# Designing a minibinder for 3-hydroxyacyl-ACP dehydratase

The target is 3-hydroxyacyl-ACP dehydratase from Actinomycetes.

Target sequence: MITPLSGVVELRGPRSAVYRIEPREQVIEGHYPGFPIFPGVCIVECVHRSALTVSPVDRPIRLAAVISTRFVTPAFPGDELAIDLDWIRDGDGWRCVAEVTTERGRAALVRLRFEEGTS

Starting binder sequence: MSEIEKIAKKDKKEQEKALKKFSKRKGIEIESDFDIPAEDANFPNYKKMPPYLLLLAALDAFKAGNKEKAIEILEEFEKRQ

Computed backbone of the complex, before any changes:
């Protein structure tokens, strides 16, 4: 059970979640003590966790692709990430389109593809 | 020469293409541009990352020009295979 996140995503609605970045988020400390920016790859993990939590199906889904990411503004320890998801049927699977915002506005746009209950 | 070393010796544009091809063989596609946040010093502790995040972190490191870090990350990825 390996995760860079010290907290958990929490549901705010059927297609939304939040993640509070701890003031001393451990994932940040490894390479740049005292200069804390929440990494973009950890934002992707927050989206991934949110998608699994509000999955559009009852069966297991697995991440099959990172379609695209765009990082607009940095997120910092102590910020709350608001994560809003939209699900689009995509062949035999699903596309998840996520907008991540902080108090400063849009932090990221993330698009993932998931596959259902096969291997 | 290892596949990781071959990827690292390419120029940046070819590194990205090679890493995406590598990722696809490993079961996770990275399909379009992955923008890098501004600072390569912001890489998280990669030993806490699941495999798909290691691939993204390696891509970030290559795009930032830090091929030594990218190699370390991909070596961690392969240890878990």
């Amino acid at each position: 059970m390996i995760t860079p996140l010290s907290g958990v995503v929490e549901l705010r609605g059927p297609r939304s979640a939040v993640y509070r970045i701890e003031p001393r988020e451990q994932v940040i400390e490894g390479h740049y003590p005292g200069f804390p920016i929440f990494p973009g790859v950890c934002i992707v993990e927050c989206v991934h966790r949110s998608a699994l939590t509000v999955s559009p199906v009852d069966r297991p889904i697995r991440l099959a692709a990172v379609i695209s990411t765009r990082f607009v503004t940095p997120a910092f320890p102590g910020d709350e990430l608001a994560i809003d998801l939209d699900w689009i049927r995509d062949g035999d699977g699903w596309r998840c389109v996520a907008e991540v915002t902080t108090e400063r506005g849009r932090a990221a746009l993330v698009r993932l593809r998931f596959e259902e209950g096969t291997s | 020469m290892s596949e990781i070393e071959k990827i690292a010796k390419k120029d940046k544009k070819e590194q990205e293409k090679a890493l995406k091809k590598f990722s696809k063989r490993k079961g996770i596609e990275i399909e379009s541009d992955f923008d890098i946040p501004a600072e390569d010093a912001n890489f998280p502790n990669y030993k806490k990352m699941p495999p798909y995040l290691l691939l993204l972190a390696a891509l970030d490191a290559f795009k930032a020009g830090n091929k030594e870090k990218a190699i370390e990350i991909l070596e961690e990825f392969e240890k878990r295979q």

Every structure and outcome here is a computed prediction, and none has been confirmed by experiment.

## N42Y

Does N42Y reduce the binder's affinity for the target? No, predicted affinity stays about level. The binder's loop residue N42 only grazes target F35, I37 and P39, while the larger tyrosine rests against target H31 and I37. Elsewhere, binder D35 leaves target R70. The extra ring contact brings no net gain, so the starting design remains the baseline, the design each mutant has to beat.

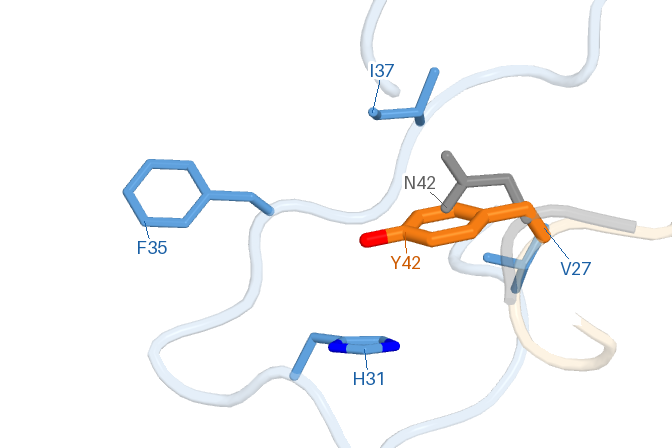
N42Y near target V27, H31, F35 and I37, with the old side chain in gray, the new one in orange and target residues in blue. Dashes in these pictures mark polar contacts in a single prediction; the description keeps to bonds found in a majority of the models.

## E29W+A57L

Suppose someone calls E29W+A57L a better binder than the baseline. Should we agree? No, it is predicted to be about equal. In a binder loop, W29 gives up glutamate's salt bridge to target R113 but keeps the backbone hydrogen bonds to target A64 and V66, which need no particular side chain. In the binder's third helix, L57 reaches target V41, which alanine hardly touched. The mutations may offset each other, or both may matter little. Neither is kept.

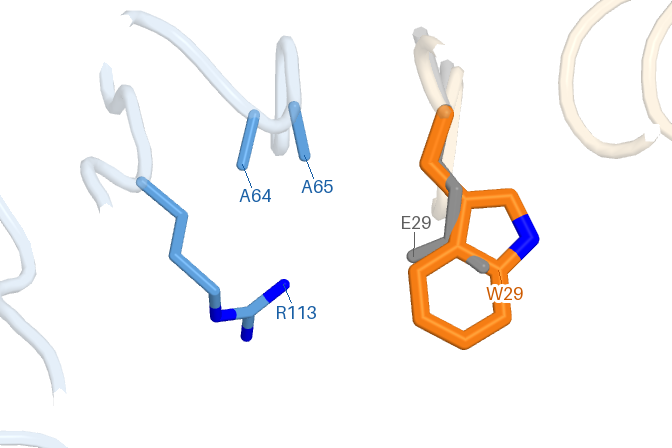
E29W beside target A64, A65 and R113.

## Y46Q+L56M

Does Y46Q+L56M hurt or help binding? Neither, according to the prediction. Binder loop position 46 has no lasting contact with the target as either residue. In the third helix, L56 lies against target V66, and methionine reaches both V66 and V44. A flexible, nonpolar chain of similar size seems a fair substitute for leucine among these valines, but the baseline stays.

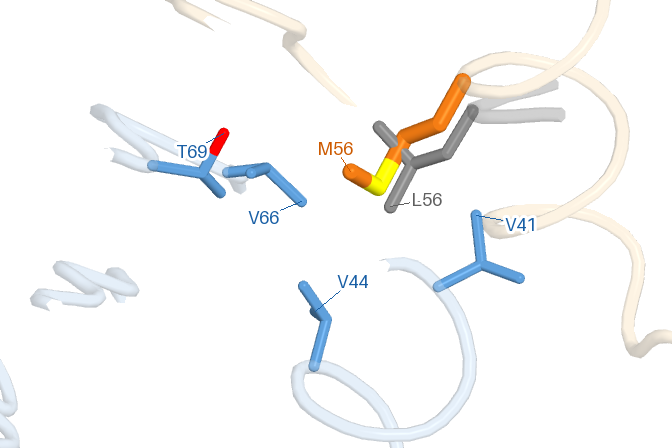
L56M among target V41, V44, V66 and T69.

## L56N

True or false: does L56N bind less tightly than the baseline? True, it is predicted to bind far less tightly. Leucine meets target V66, whereas the asparagine mutant yields no reliable model of the complex. Asparagine's polar amide probably pays to shed water and finds no hydrogen-bond partner among the valine side chains. L56 stays.

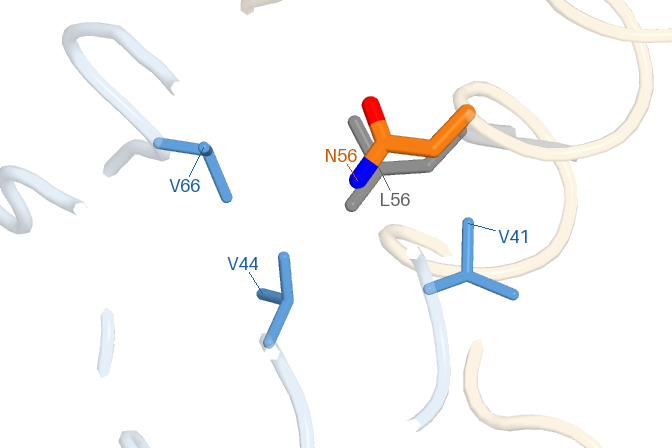
L56N with target V41, V44 and V66.

## M49F

If we make M49F, does binding suffer? No, predicted binding improves. M49, in the loop before the binder's third helix, only brushes target I2, P4 and V41. Phenylalanine settles against P4 and V41, and its broad, rigid ring plausibly covers this nonpolar patch better than a flexible methionine does. Nearby, binder N45 gains a hydrogen bond to the backbone of target Q26, while binder P44 leaves target P39 and C42. M49F becomes the baseline.

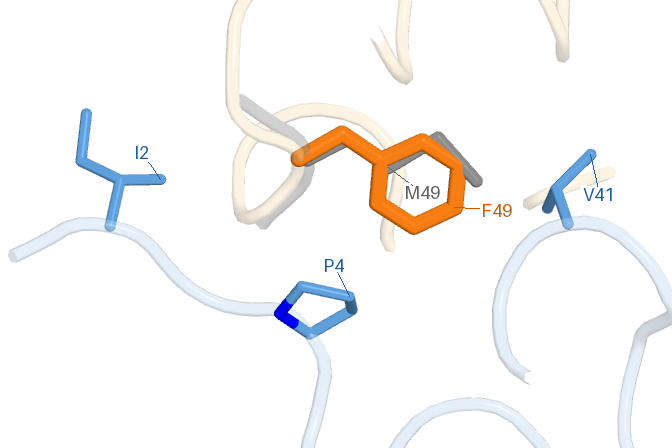
M49F next to target I2, P4 and V41.

## L56Y

Is binding better after L56Y, or not? It is not, and the prediction is far worse. In the current baseline, binder L56 contacts target V44 and V66. Tyrosine keeps both, adds target V41 and T69, and hydrogen-bonds to T69. Those contacts do not explain the loss. One possibility is that the site suits a moderate nonpolar chain, such as leucine or methionine, and takes a bulky ring with a hydroxyl only under strain. We keep leucine.

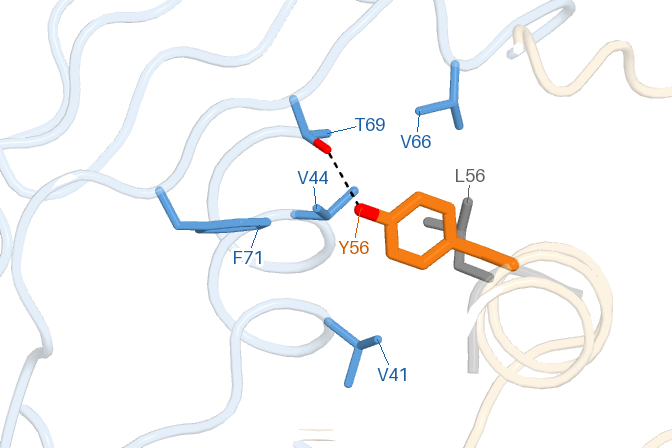
L56Y among target V41, V44, V66, T69 and F71.

## E39Y

Does E39Y lower affinity? No, the computed affinity looks steady. The binder's loop residue E39 leans on target Y32. Tyrosine extends that contact to target I37 and P74, and the backbone of binder A38 gains a hydrogen bond to Y32. The contacts do not reveal why this brings no benefit, and the baseline is unchanged.

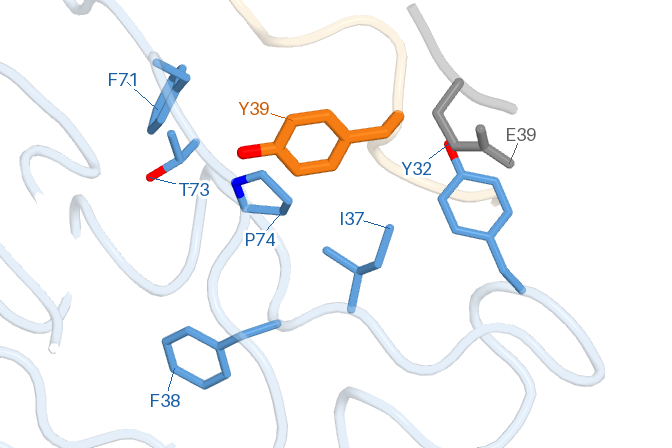
E39Y near target Y32, I37, F38, F71, T73 and P74.

## N45M+Y52N

Would you agree that N45M+Y52N binds better than the baseline? You should disagree, as it is predicted to bind much worse. In the binder loop, M45 trades asparagine's hydrogen bond to the target Q26 backbone for packing against target Q26 and V27. In the third helix, Y52 hydrogen-bonds to target E45 and H48 and lies against both, as well as target L63. The short N52 retains only L63.

Losing tyrosine's ring and far-reaching hydroxyl is a likely cause, though we cannot separate it from N45M. Both mutations are dropped.

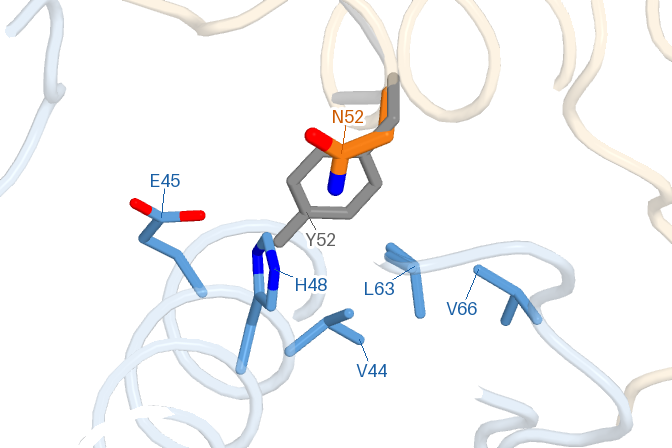
Y52N with target V44, E45, H48, L63 and V66.

## L53A+A57P

Would you say L53A+A57P hurts or helps? It hurts predicted binding severely, and no dependable bound pose emerges. Both positions lie in the binder's third helix, where L53 contacts target P4, V41 and E45, and A57 just grazes V41. Alanine removes most of leucine's nonpolar surface, while proline lacks the backbone NH that a helix uses for hydrogen bonding. Either could be responsible, and neither is carried forward.

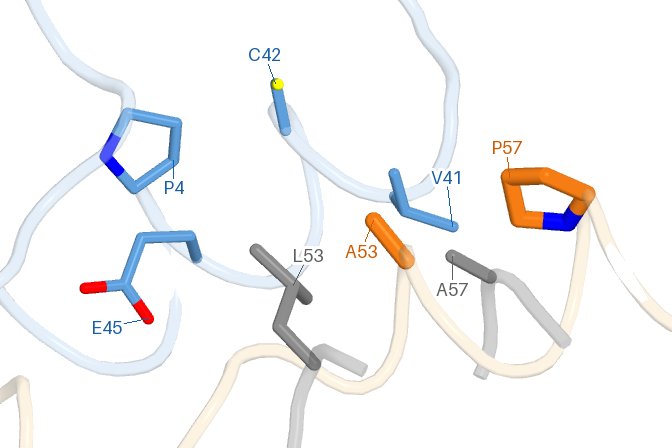
L53A+A57P laid onto the baseline's pose, with target P4, V41, C42 and E45.

## E29Q+K48A

Is it true that E29Q+K48A binds less tightly than the baseline? Yes, the modelled binding is weaker. Binder Q29 preserves glutamate's backbone hydrogen bonds to target A64 and V66 and its contact with A65. The visible change is at binder loop position 48. Lysine pairs backbone to backbone with target T3 and hydrogen-bonds to target Q26, whereas alanine merely rests against target I2 and T3. That points toward K48A, but the mutations come together, so it remains an inference. The baseline holds.

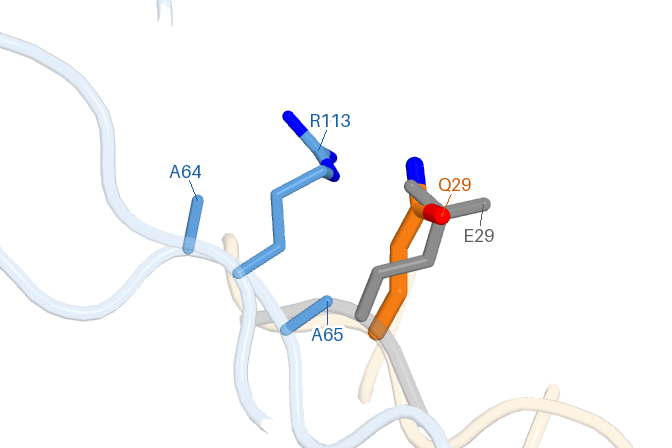
E29Q beside target A64, A65 and R113.

## K47R+Y52Q

Would binding suffer under K47R+Y52Q? Yes, it is predicted to suffer greatly, leaving no trustworthy pose. Binder K47 sits in a loop and scarcely meets target I2, and arginine keeps its charge. Binder Y52 engages target E45, H48 and L63, and glutamine can offer hydrogen bonds but no aromatic face. Both mutants that replace this tyrosine with an amide fare very poorly, which suggests the ring matters, although each carries a second mutation. We keep K47 and Y52.

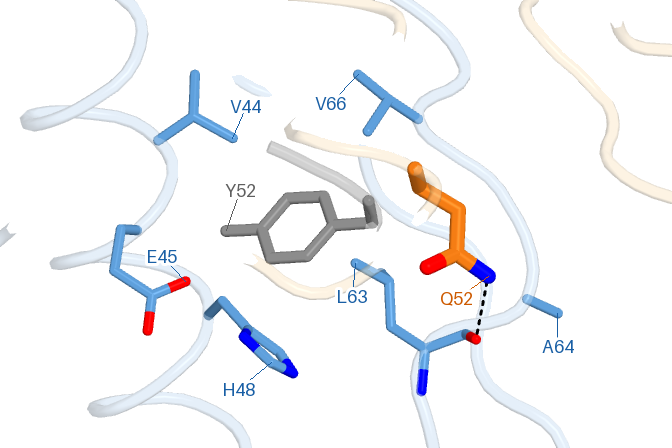
Y52Q with target V44, E45, H48, L63, A64 and V66.

## E31F

Is binding any better after E31F? No, it is essentially unchanged in the prediction. The binder's loop residue E31 forms a salt bridge with target R113, touches target I67 and makes a backbone hydrogen bond with target V66. Phenylalanine loses the salt bridge, keeps the backbone bond and lies across target A65 and I67. As at binder position 29, backbone pairing with the target strand seems to matter more than the charge. The baseline keeps E31.

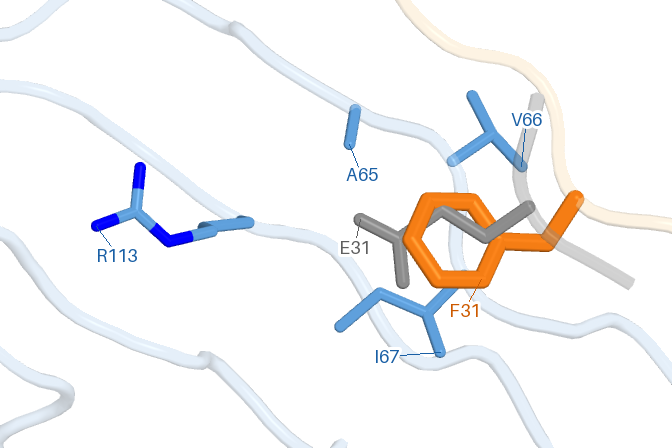
E31F against target A65, V66, I67 and R113.

## D40M+L53Y

Does D40M+L53Y reduce affinity for the target? Yes, predicted affinity falls sharply, and the complex cannot be modelled with confidence. Binder D40, in a loop, has only a glancing contact with target Y32, while L53 in the third helix fits against target P4, V41 and E45. Tyrosine may be too bulky for that space, though a cost from D40M cannot be excluded. Neither mutation is kept.

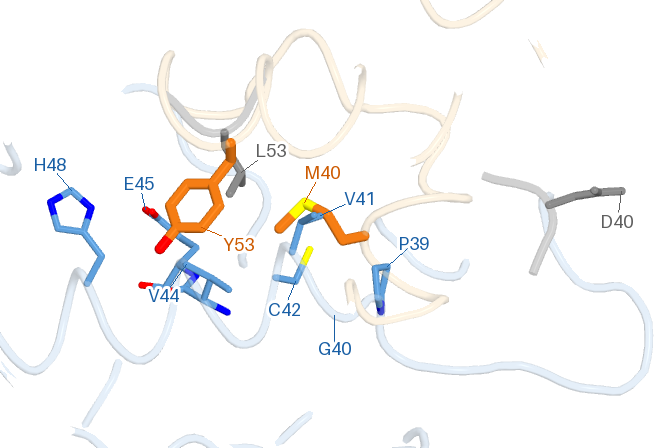
D40M+L53Y laid onto the baseline's pose, with target P39, G40, V41, C42, V44, E45 and H48.

## L56R

Say the claim is that L56R outdoes the baseline. Do you agree? The prediction disagrees, with far weaker binding and no credible pose. Binder L56 sits against target V44 and V66, so arginine would bring a long, charged chain into a nonpolar site. Asparagine, tyrosine and arginine all carry polar groups and all do badly here, while methionine is tolerated. The site appears to want a nonpolar chain of roughly leucine's size, and L56 remains.

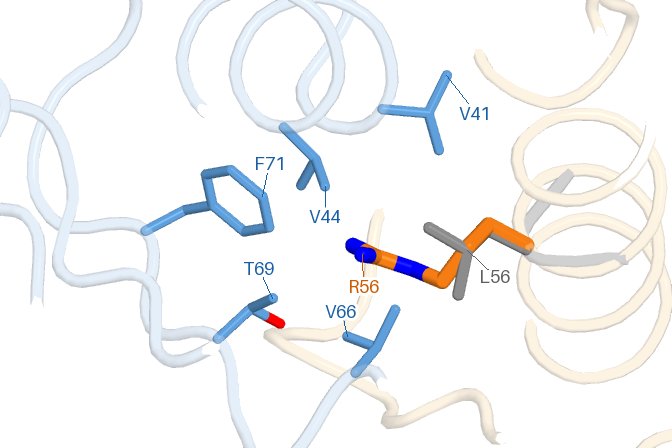
L56R laid onto the baseline's pose, with target V41, V44, V66, T69 and F71.

## I30L+I36F

Does I30L+I36F help or hurt? It helps, by prediction. Both positions are in binder loops, on either side of its first strand. I30 hardly reaches target V66, but leucine packs against it. I36 touches target F71, while phenylalanine contacts target V41 instead. Between them, binder S32 gains packing with target I67, and binder F34 with I67 and S68.

There are losses too: binder Y52 gives up its hydrogen bond to target H48, binder L53 leaves target E45, and binder L56 leaves V66. Better nonpolar coverage plausibly outweighs these, though neither mutation can take the credit alone. The pair joins M49F in the new baseline.

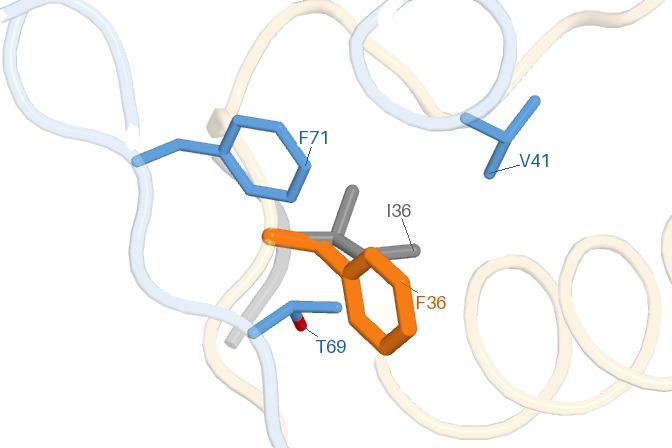
I36F near target V41, T69 and F71.

## F34N+P37S

True or false: is F34N+P37S a looser binder than the baseline? True, it is expected to bind less tightly. F34, in the binder's first strand, spreads across target V66, I67, S68 and T69. Asparagine keeps only the packing with S68 and adds hydrogen bonds to T69. Binder loop residue P37 rests on target G40 and F71, while serine makes no stable contact. The new hydrogen bonds apparently cannot repay the packing lost across the two positions, so F34 and P37 stay.

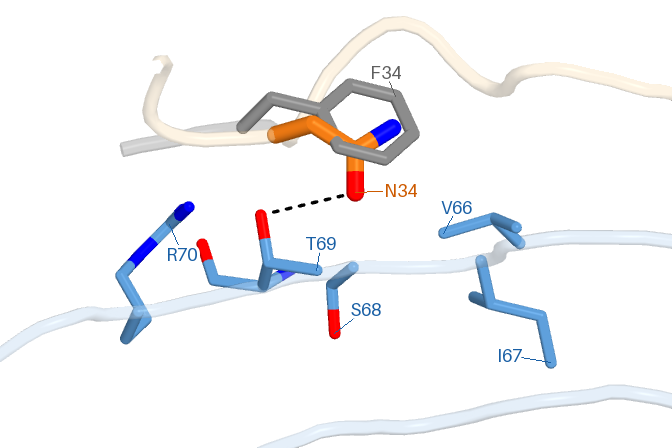
F34N along target V66, I67, S68, T69 and R70.

## L53V

If L53V is made, does binding suffer? Yes, predicted binding weakens. Binder position 53 touches target V41 as either residue, but valine is shorter and its branching suits a helix less well. Elsewhere, binder K48 loses its backbone pairing with target T3 and some packing shifts, so the binder may be seated slightly differently. With the alanine and tyrosine mutants in mind, we can infer that leucine's size and shape suit this spot, though only valine is tested alone. We retain L53.

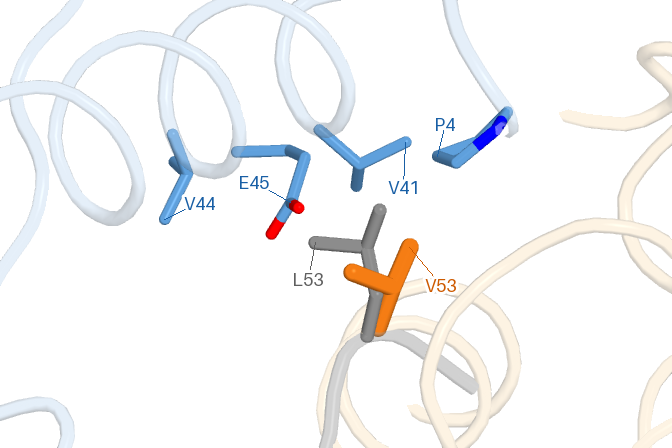
L53V with target P4, V41, V44 and E45.

## K48E

Is binding better with K48E, or not? It is not better, and the computed outcome is about the same. Glutamate reverses the charge in this binder loop and loses lysine's hydrogen bond and packing with target Q26, yet it preserves the backbone pairing with target T3. That pairing is absent in the weaker E29Q+K48A mutant, so it may count for more than the positive charge or the Q26 contact. The baseline keeps K48.

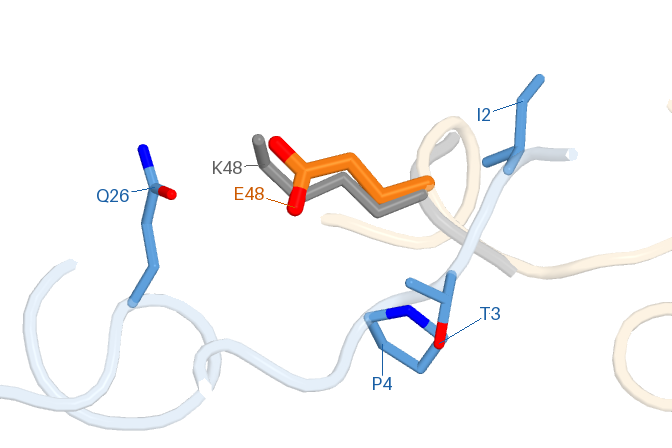
K48E beside target I2, T3, P4 and Q26.

## N42Q

Does N42Q cost the binder any affinity? No, predicted affinity seems to hold steady. Binder N42 now rests against target H31, and the slightly longer glutamine does the same. Since tyrosine also makes little difference here, this loop position appears permissive. The baseline is unchanged.

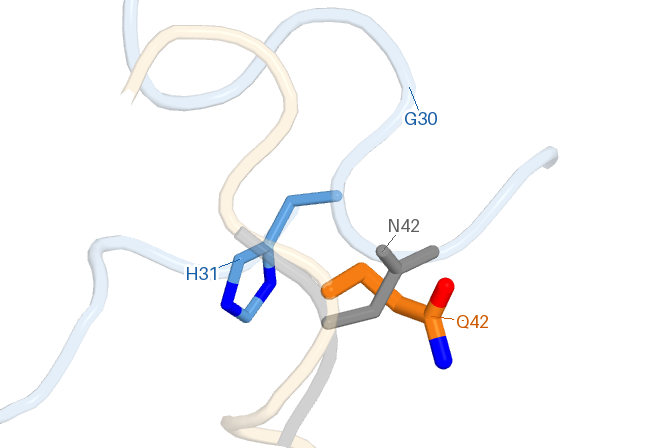
N42Q next to target G30 and H31.

## What this target wants from a binder

The best design carries I30L+I36F+M49F and is predicted to bind far better than the starting design, with a confidently modelled interface.

Final binder sequence: MSEIEKIAKKDKKEQEKALKKFSKRKGIELESDFDFPAEDANFPNYKKFPPYLLLLAALDAFKAGNKEKAIEILEEFEKRQ

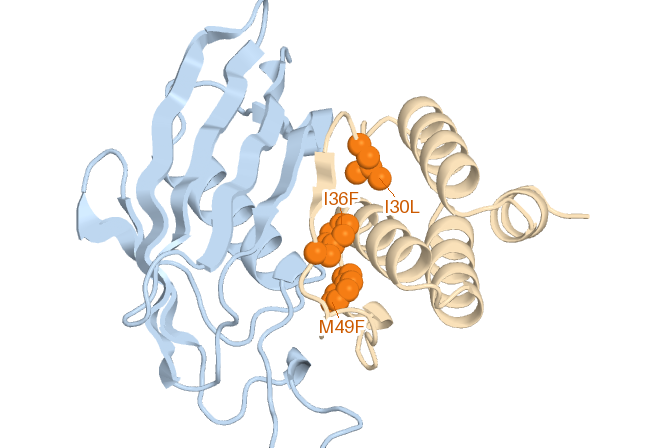
The whole final complex, with the target in pale blue, the binder in pale orange and the side chains that differ from the start as orange spheres.

The predictions favor nonpolar coverage of target P4, V41, V44 and V66. Binder F49 covers P4 and V41, while L30 and F36, tested only as a pair, meet V66 and V41. The binder's third helix appears to need leucine at 53, a leucine-sized nonpolar chain at 56, and probably tyrosine at 52, whose ring and hydroxyl suit the site around target E45, H48 and L63.

They also favor keeping the backbone hydrogen bonds that run from binder E29 through D35 along target A64 to T69, supported by the packing of binder F34 and P37, and the backbone pairing of binder position 48 with target T3. Side chains seem more negotiable at binder positions 29, 31, 39, 42 and 46, and the salt bridges to target R113 appear individually dispensable.

The predictions argue against polar, charged or oversized residues at binder position 56, shrinking or enlarging L53, and swapping Y52 or F34 for an amide, though several of these warnings rest on paired mutations. Proline within the third helix is suspect on similar evidence. Added contacts alone do not ensure better predicted binding: the gains come with nonpolar side chains that fit the target's nonpolar surface.